# Side-chain changes in a minibinder against acyl carrier protein

The target was acyl carrier protein from Mesangiospermae.

Target sequence: MSDYAWKSVLQKKKNENEEVTPNAHFQNDLGLDSLDTVEVVMALEEEFGFEIPDNEADKISTINHAVEFIASHPQAK

Starting binder sequence: SELERVKESYKRVKKFYEFAKKIYEFYKEERKRNGGSEELEKIIRDIARILRALERLMERMEERIEELERQ

Modelled complex:
């Protein structure tokens, strides 16, 4: 129930601005190009202390995807 | 030029960081209002680590820009 409460607030802001959602796409909504995305992925690797395979890195295109990826890697520091 | 490319990339990464920070602050406020849960605490922790990674990336981009400007 509390998870849906925050989604309701973000949904309202999305309707007013459309720039603020957990699923904002790096390229389509935030303007990141593929080189920017590589830089972000490399920064994540450094923070969490593990290497992200290129095929998984290509799938990290939203904040939600990044959170899910980190949650799925028990080796993350 | 590389300087222009890095400056534009920095602007885009900073916009992404600011967006992620708004989400982080929203979750922290929801924790205060409605009490925490294991799921909420994990979300907050994961976003905080992502923010830390972005902060370090932005610091390196700033240093690179300074180096390119000092050539």
């Amino acid at each position: 129930m509390s998870d849906y409460a925050w989604k309701s607030v973000l949904q309202k802001k999305k309707n007013e601005n459309e720039e603020v959602t957990p699923n904002a796409h790096f390229q389509n909504d935030l303007g990141l190009d593929s080189l920017d995305t590589v830089e972000v992925v490399m920064a994540l690797e450094e923070e969490f202390g593990f290497e992200i395979p290129d095929n998984e890195a290509d799938k990290i295109s939203t904040i939600n995807h990044a959170v899910e990826f980190i949650a799925s890697h028990p080796q993350a520091k | 030029s590389e300087l222009e490319r890095v400056k534009e990339s920095y602007k885009r990464v900073k916009k992404f960081y600011e967006f992620a920070k708004k989400i982080y602050e929203f979750y922290k406020e929801e924790r205060k209002r409605n009490g925490g849960s294991e799921e909420l605490e994990k979300i907050i922790r994961d976003i905080a680590r992502i923010l830390r990674a972005l902060e370090r990336l932005m610091e390196r981009m700033e240093e690179r820009i300074e180096e390119l400007e000092r050539q």

All structures and binding outcomes described here were predicted by computation, not measured.

## The binder's two helices

The first mutant carried K15F, in the binder's first helix. The starting design had no reliably modelled position on the target, so K15 had no assignable partners. K15F yielded a binder predicted to grip the target about as firmly as the starting design, which remained the running best. The mutant's placement was also uncertain, leaving no contacts to interpret.

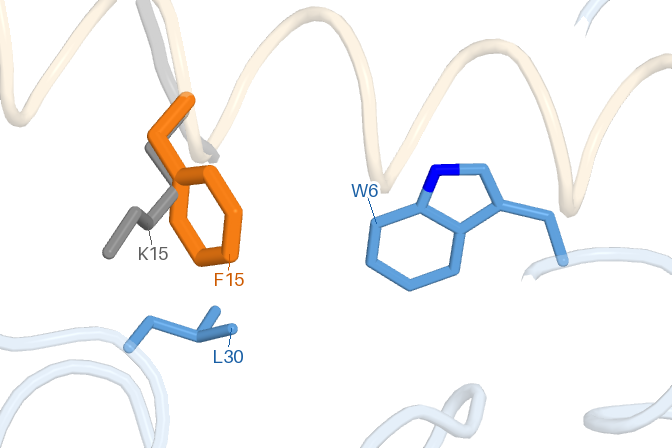
Binder change K15F with target W6 and L30, showing the old side chain in gray, the new one in orange and target residues in blue. Only one of the repeated predictions is pictured each time, with dashes for its possible hydrogen bonds; the description keeps to bonds found in a majority of the models.

R12I replaced a first-helix arginine, whose partners were likewise unknown, with a branched hydrophobic residue. The prediction placed it below the running best, and it was dropped. No dependable binding mode emerged, although losing a positive charge may have been unfavorable against this acidic target.

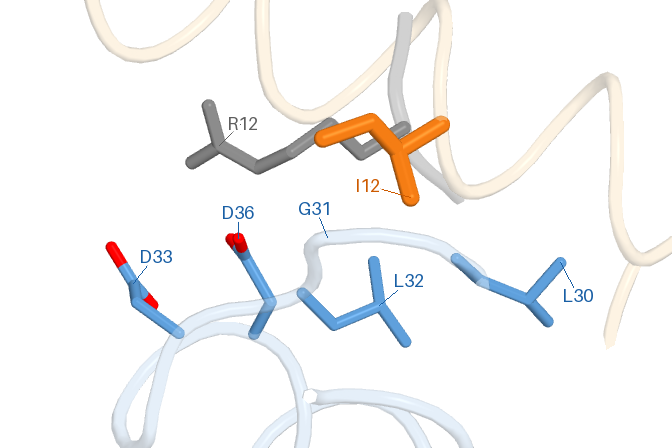
Binder change R12I with target L30, G31, L32, D33 and D36.

F26K+I50V put a charge in place of an aromatic ring in the first helix and shortened a hydrophobic side chain in the second. Neither original residue had defined contacts. Against the target, the pair made for a worse predicted binder and was discarded. The complex remained unresolved, and the loss could not be assigned to either change.

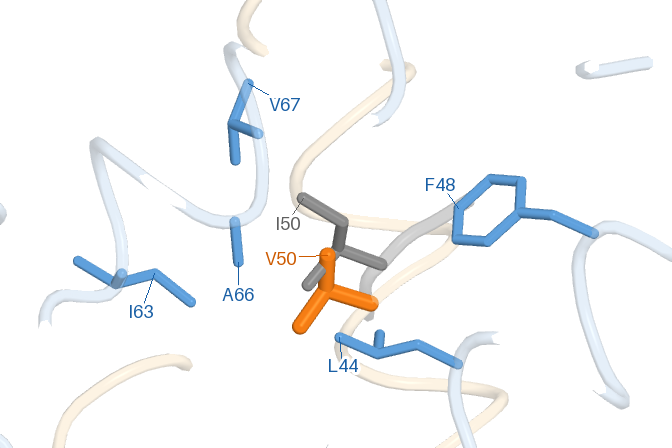
Binder change I50V with target L44, F48, I63, A66 and V67.

K15M exchanged binder K15, still without known partners, for a flexible, uncharged side chain. Predicted binding held at about the same level, and lysine was retained. This mutant could not be placed reliably either, so contacts did not explain why neither hydrophobic replacement made much difference.

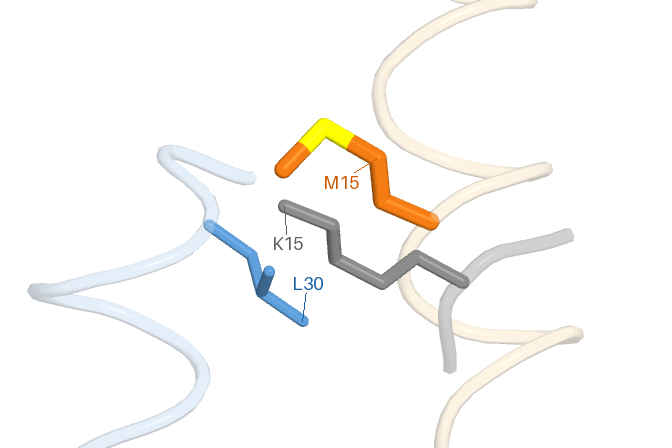
Binder change K15M with target L30.

R12Y introduced an aromatic ring at binder position 12, where the arginine's contacts were still undefined. As a result, predicted affinity decreased, and arginine stayed. The mutant had no trustworthy orientation on the target, but the losses with both tyrosine and isoleucine suggested that the positive charge mattered.

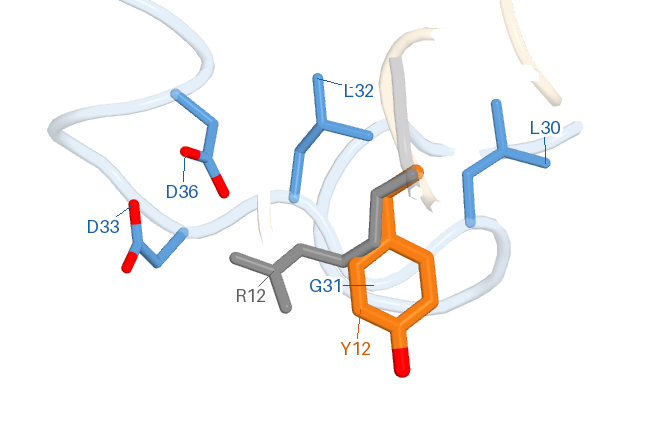
Binder change R12Y with target L30, G31, L32, D33 and D36.

## The middle of the binder's first helix

F19Q replaced a phenylalanine of undetermined contacts with a polar amide. Its effect was to strengthen predicted binding, and the mutant became the running best. The binder now adopted a credible position, with its Q19 hydrogen bonded to the backbone of target T21. This target loop presented polar backbone groups, which probably accommodated an amide more readily than a bulky ring.

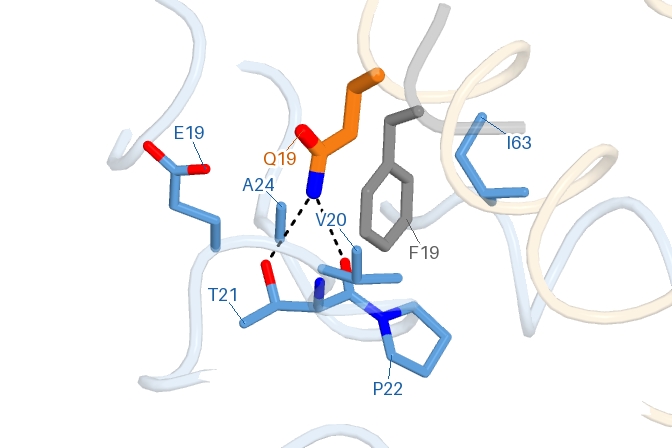
Binder change F19Q with target E19, V20, T21, P22, A24 and I63.

E18K reversed the charge of the neighboring binder residue, which had no persistent contact with the target. It yielded a binder expected to grip about as firmly as the running best and was not adopted. The lysine found no lasting partner either, and binder K42 lost its contact with target A71. Position 18 apparently lay too far from the target in this design for its charge to matter much.

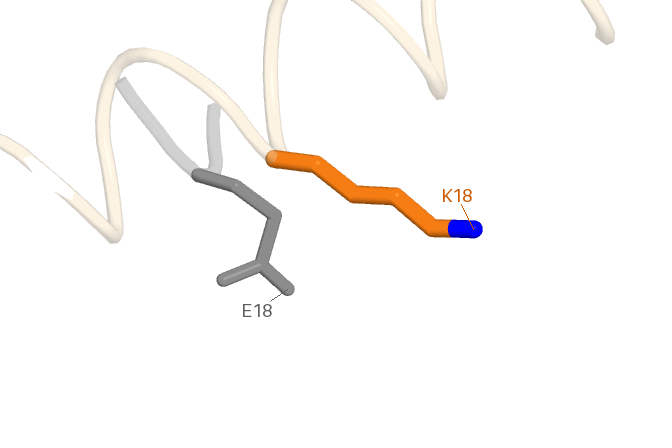
Binder change E18K, with no target residue near enough to be drawn.

F16I altered a binder phenylalanine that rested against a hydrophobic patch formed by target F26, L30, V40 and I63. The computation placed the mutant far above the running best, which it replaced. Binder I16 lay against target F26 and L32, and binder K15 gained contact with target L30. Binder K42 and L54 lost contact with target A71 and V40, respectively. The contacts alone did not explain so large a gain, but the smaller side chain may have let the helix settle more comfortably on the patch.

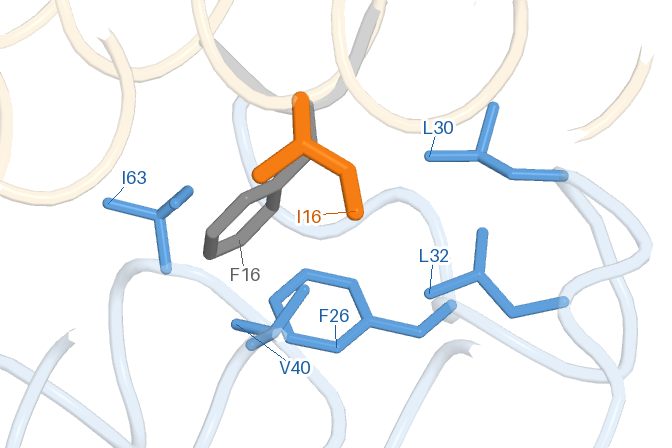
Binder change F16I with target F26, L30, L32, V40 and I63.

## The binder's second helix

R60D reversed the charge of a binder arginine that formed a salt bridge with target E46. Against the target, it made for a far worse predicted binder and was rejected. The aspartate kept no stable contact with the target. The likely cost was twofold: the salt bridge disappeared, and a negative charge now faced an acidic stretch of target helix.

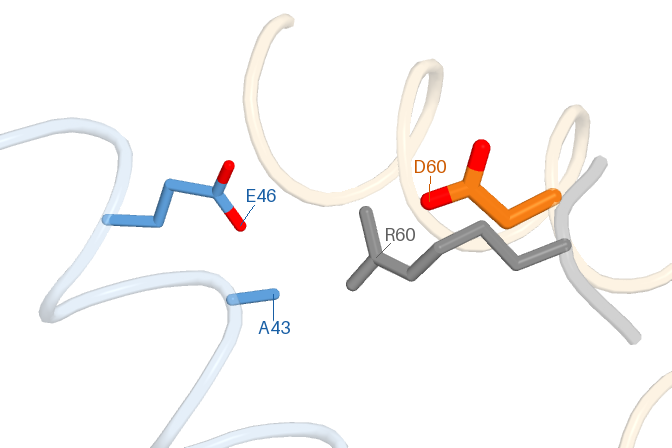
Binder change R60D with target A43 and E46.

R49L replaced a binder arginine that lay against target E47 and F48, forming both a salt bridge with E47 and a hydrogen bond to its backbone. Modelled binding worsened, so arginine was kept. Leucine only grazed target E47, F48 and K77. Binder R52 came to rest on target E47, but binder K15 lost target L30 and binder I50 lost target F48. Leucine presumably lacked both the reach and the polar tip that this site favored.

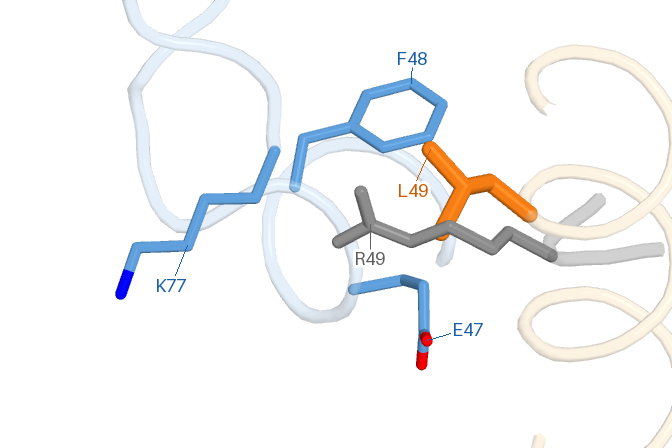
Binder change R49L with target E47, F48 and K77.

D46V put a small hydrophobic residue in place of a binder aspartate that touched target I70. As a result, predicted affinity increased, and the change was carried forward. Valine packed against target V67, I70 and A71, while binder K42 regained contact with target A71 and hydrogen bonded to its backbone. This nonpolar face of the target probably suited valine better than a carboxylate, which is costly to withdraw from water.

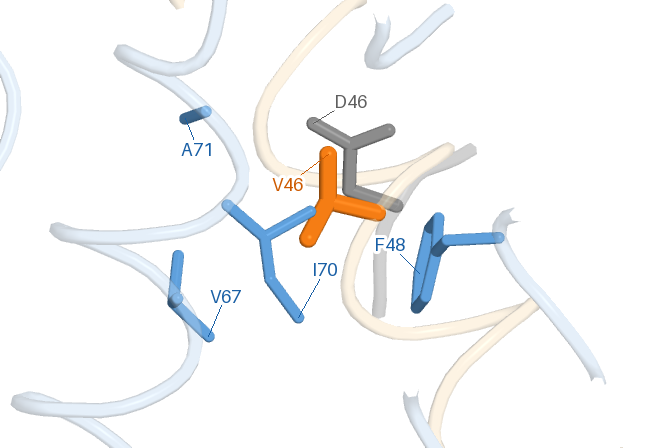
Binder change D46V with target F48, V67, I70 and A71.

R49Y again replaced the binder arginine that was bonded to target E47 and lay along target F48. Its effect was to weaken predicted binding, and the running best stood. Tyrosine packed against target E47, F48 and K77, and binder I16 gained target L30. A close approach of like charges, between binder R33 and target K13, also disappeared. However, tyrosine, like leucine, made neither the salt bridge nor the backbone hydrogen bond, suggesting that packing could not substitute for them.

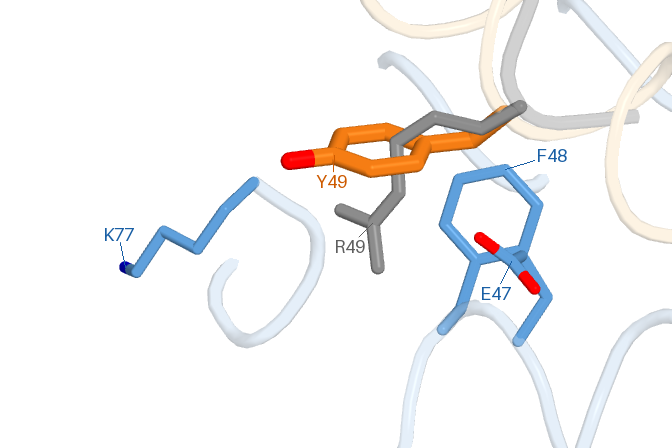
Binder change R49Y with target E47, F48 and K77.

## The target's hydrophobic patch and adjoining loop

I16V trimmed one carbon from a binder residue that by then touched target F26, L32 and I63. It yielded a binder predicted to grip the target more firmly, and this became the running best. Valine retained target F26 and L32, and binder L54 recovered its contact with target V40. The progression from phenylalanine through isoleucine to valine suggested limited room here, with a compact side chain allowing both binder helices to sit against the target.

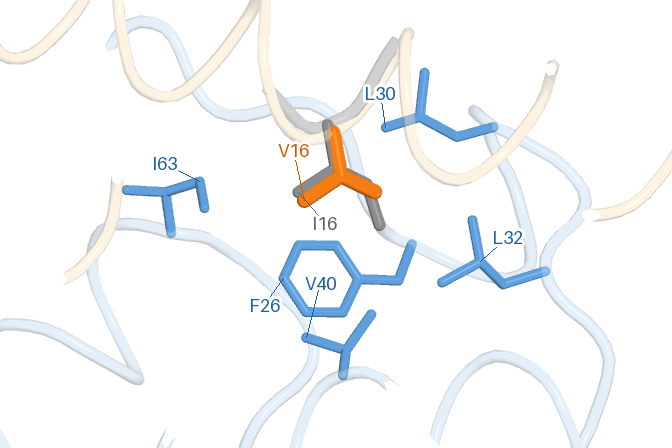
Binder change I16V with target F26, L30, L32, V40 and I63.

Q19R replaced the binder glutamine, which at this stage touched target A24 and hydrogen bonded to its backbone. The prediction ranked it below the running best, and it was set aside. Arginine lost that bond and lay against target L30, while binder K15 lost its own contact with that leucine and binder F26 gained target V9. The long side chain may have fitted poorly beside the loop and displaced binder K15. Added positive charge was thus not always favored, even against an acidic target.

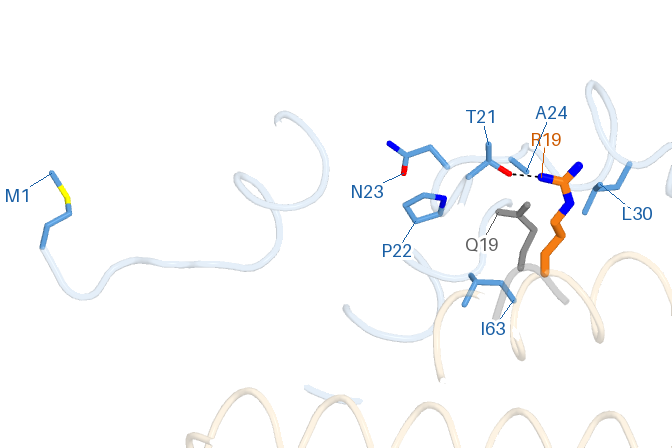
Binder change Q19R with nearby target residues, including T21, P22, A24 and L30.

Q19A+F26L reduced two first-helix side chains: the glutamine bonded to the backbone of target A24, and a phenylalanine resting on target K13. Against the target, the pair made for a better predicted binder, and both changes were kept. Binder A19 only brushed target V20, T21, P22 and I63, while binder L26 packed against target P22. Binder K15 gained contact with target V20, and binder K22 hydrogen bonded to that valine's backbone. Less bulk may have let the helix lie closer to the loop, although neither change was tested alone.

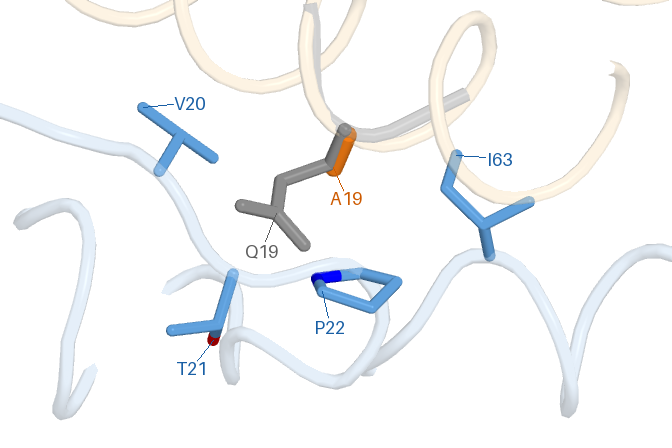
Binder change Q19A with target V20, T21, P22 and I63, the previous binder superimposed on the new pose.

## The surroundings of binder positions 53 and 27

A53Q enlarged a second-helix alanine that nestled against target A43, L44 and E47. Computed binding worsened sharply, and alanine was retained. Glutamine touched target A43 and E47 and formed hydrogen bonds to target E46 and the A43 backbone. However, binder R52 lost its salt bridge with target E47, and binder I50 and L54 lost target V67 and V40, respectively. The longer side chain probably wedged the helices apart, costing more than its hydrogen bonds returned.

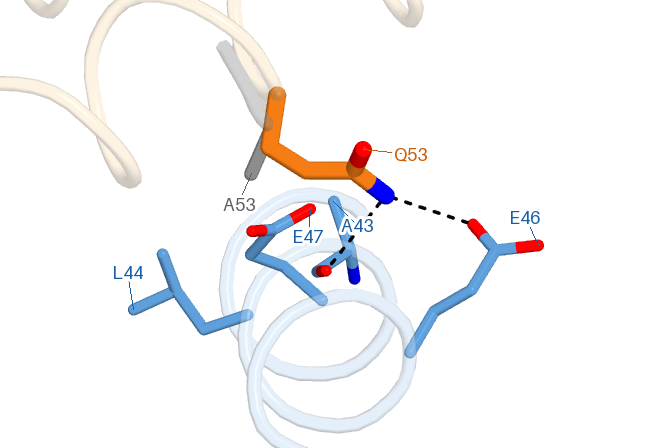
Binder change A53Q with target A43, L44, E46 and E47.

Y27F+A53V removed the hydroxyl from binder Y27, which only skimmed target N64, and enlarged the alanine seated against target A43, L44 and E47. As a result, predicted affinity fell steeply, and neither change was kept. Valine retained the alanine's partners, but binder R52 lost its salt bridge with target E47, and binder L57 lost target E39 and A43.

The first helix also found new partners. Binder F27 met target A5, W6 and V9, binder I23 and L26 reached target W6 and V9, respectively, and binder K22 formed a salt bridge with target E18. These contacts suggested that the binder had shifted. Crowding at position 53 would be consistent with A53Q, but a contribution from Y27F could not be excluded.

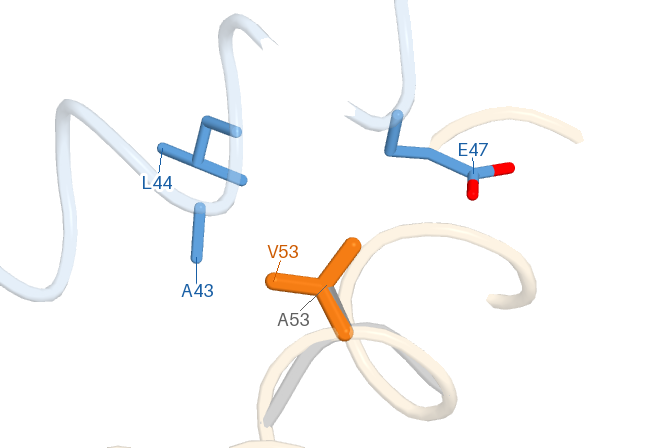
Binder change A53V with target A43, L44 and E47, the previous binder superimposed on the new pose.

## The interface as a whole

The best design overall carried F16V+F19A+F26L+D46V relative to the start. It was predicted to bind far better than the starting design, and its interface was modelled with confidence.

Final binder sequence: SELERVKESYKRVKKVYEAAKKIYELYKEERKRNGGSEELEKIIRVIARILRALERLMERMEERIEELERQ

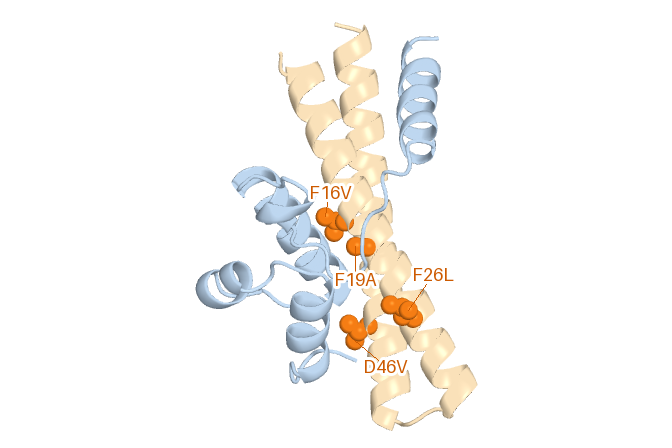
The final complex, with the target in pale blue, the binder in pale orange and the side chains that differ from the start as orange spheres.

The predictions favored a hydrophobic center bordered by positive charges. In the center, binder V16 lay against target F26 and L32, while binder V46, I47 and I50 gathered around target V67. Binder A53, L54 and L57 covered the target helix bearing V40, A43 and L44. At the borders, binder R12 formed salt bridges with target D33 and D36, binder R49, R52 and R56 with target E47, and binder R60 with target E46. Binder K15, K22, I23 and L26 engaged the target loop at V20 and P22.

Among the binder positions tested, the predictions favored arginine at 12, 49 and 60, valine at 16 and 46, and alanine at 53, with alanine at 19 and leucine at 26 supported as a pair. They disfavored trading those arginines for hydrophobic or acidic residues, leaving a carboxylate at 46, and placing bulky side chains at 16, 19 or 53, even where the larger residue made contacts of its own.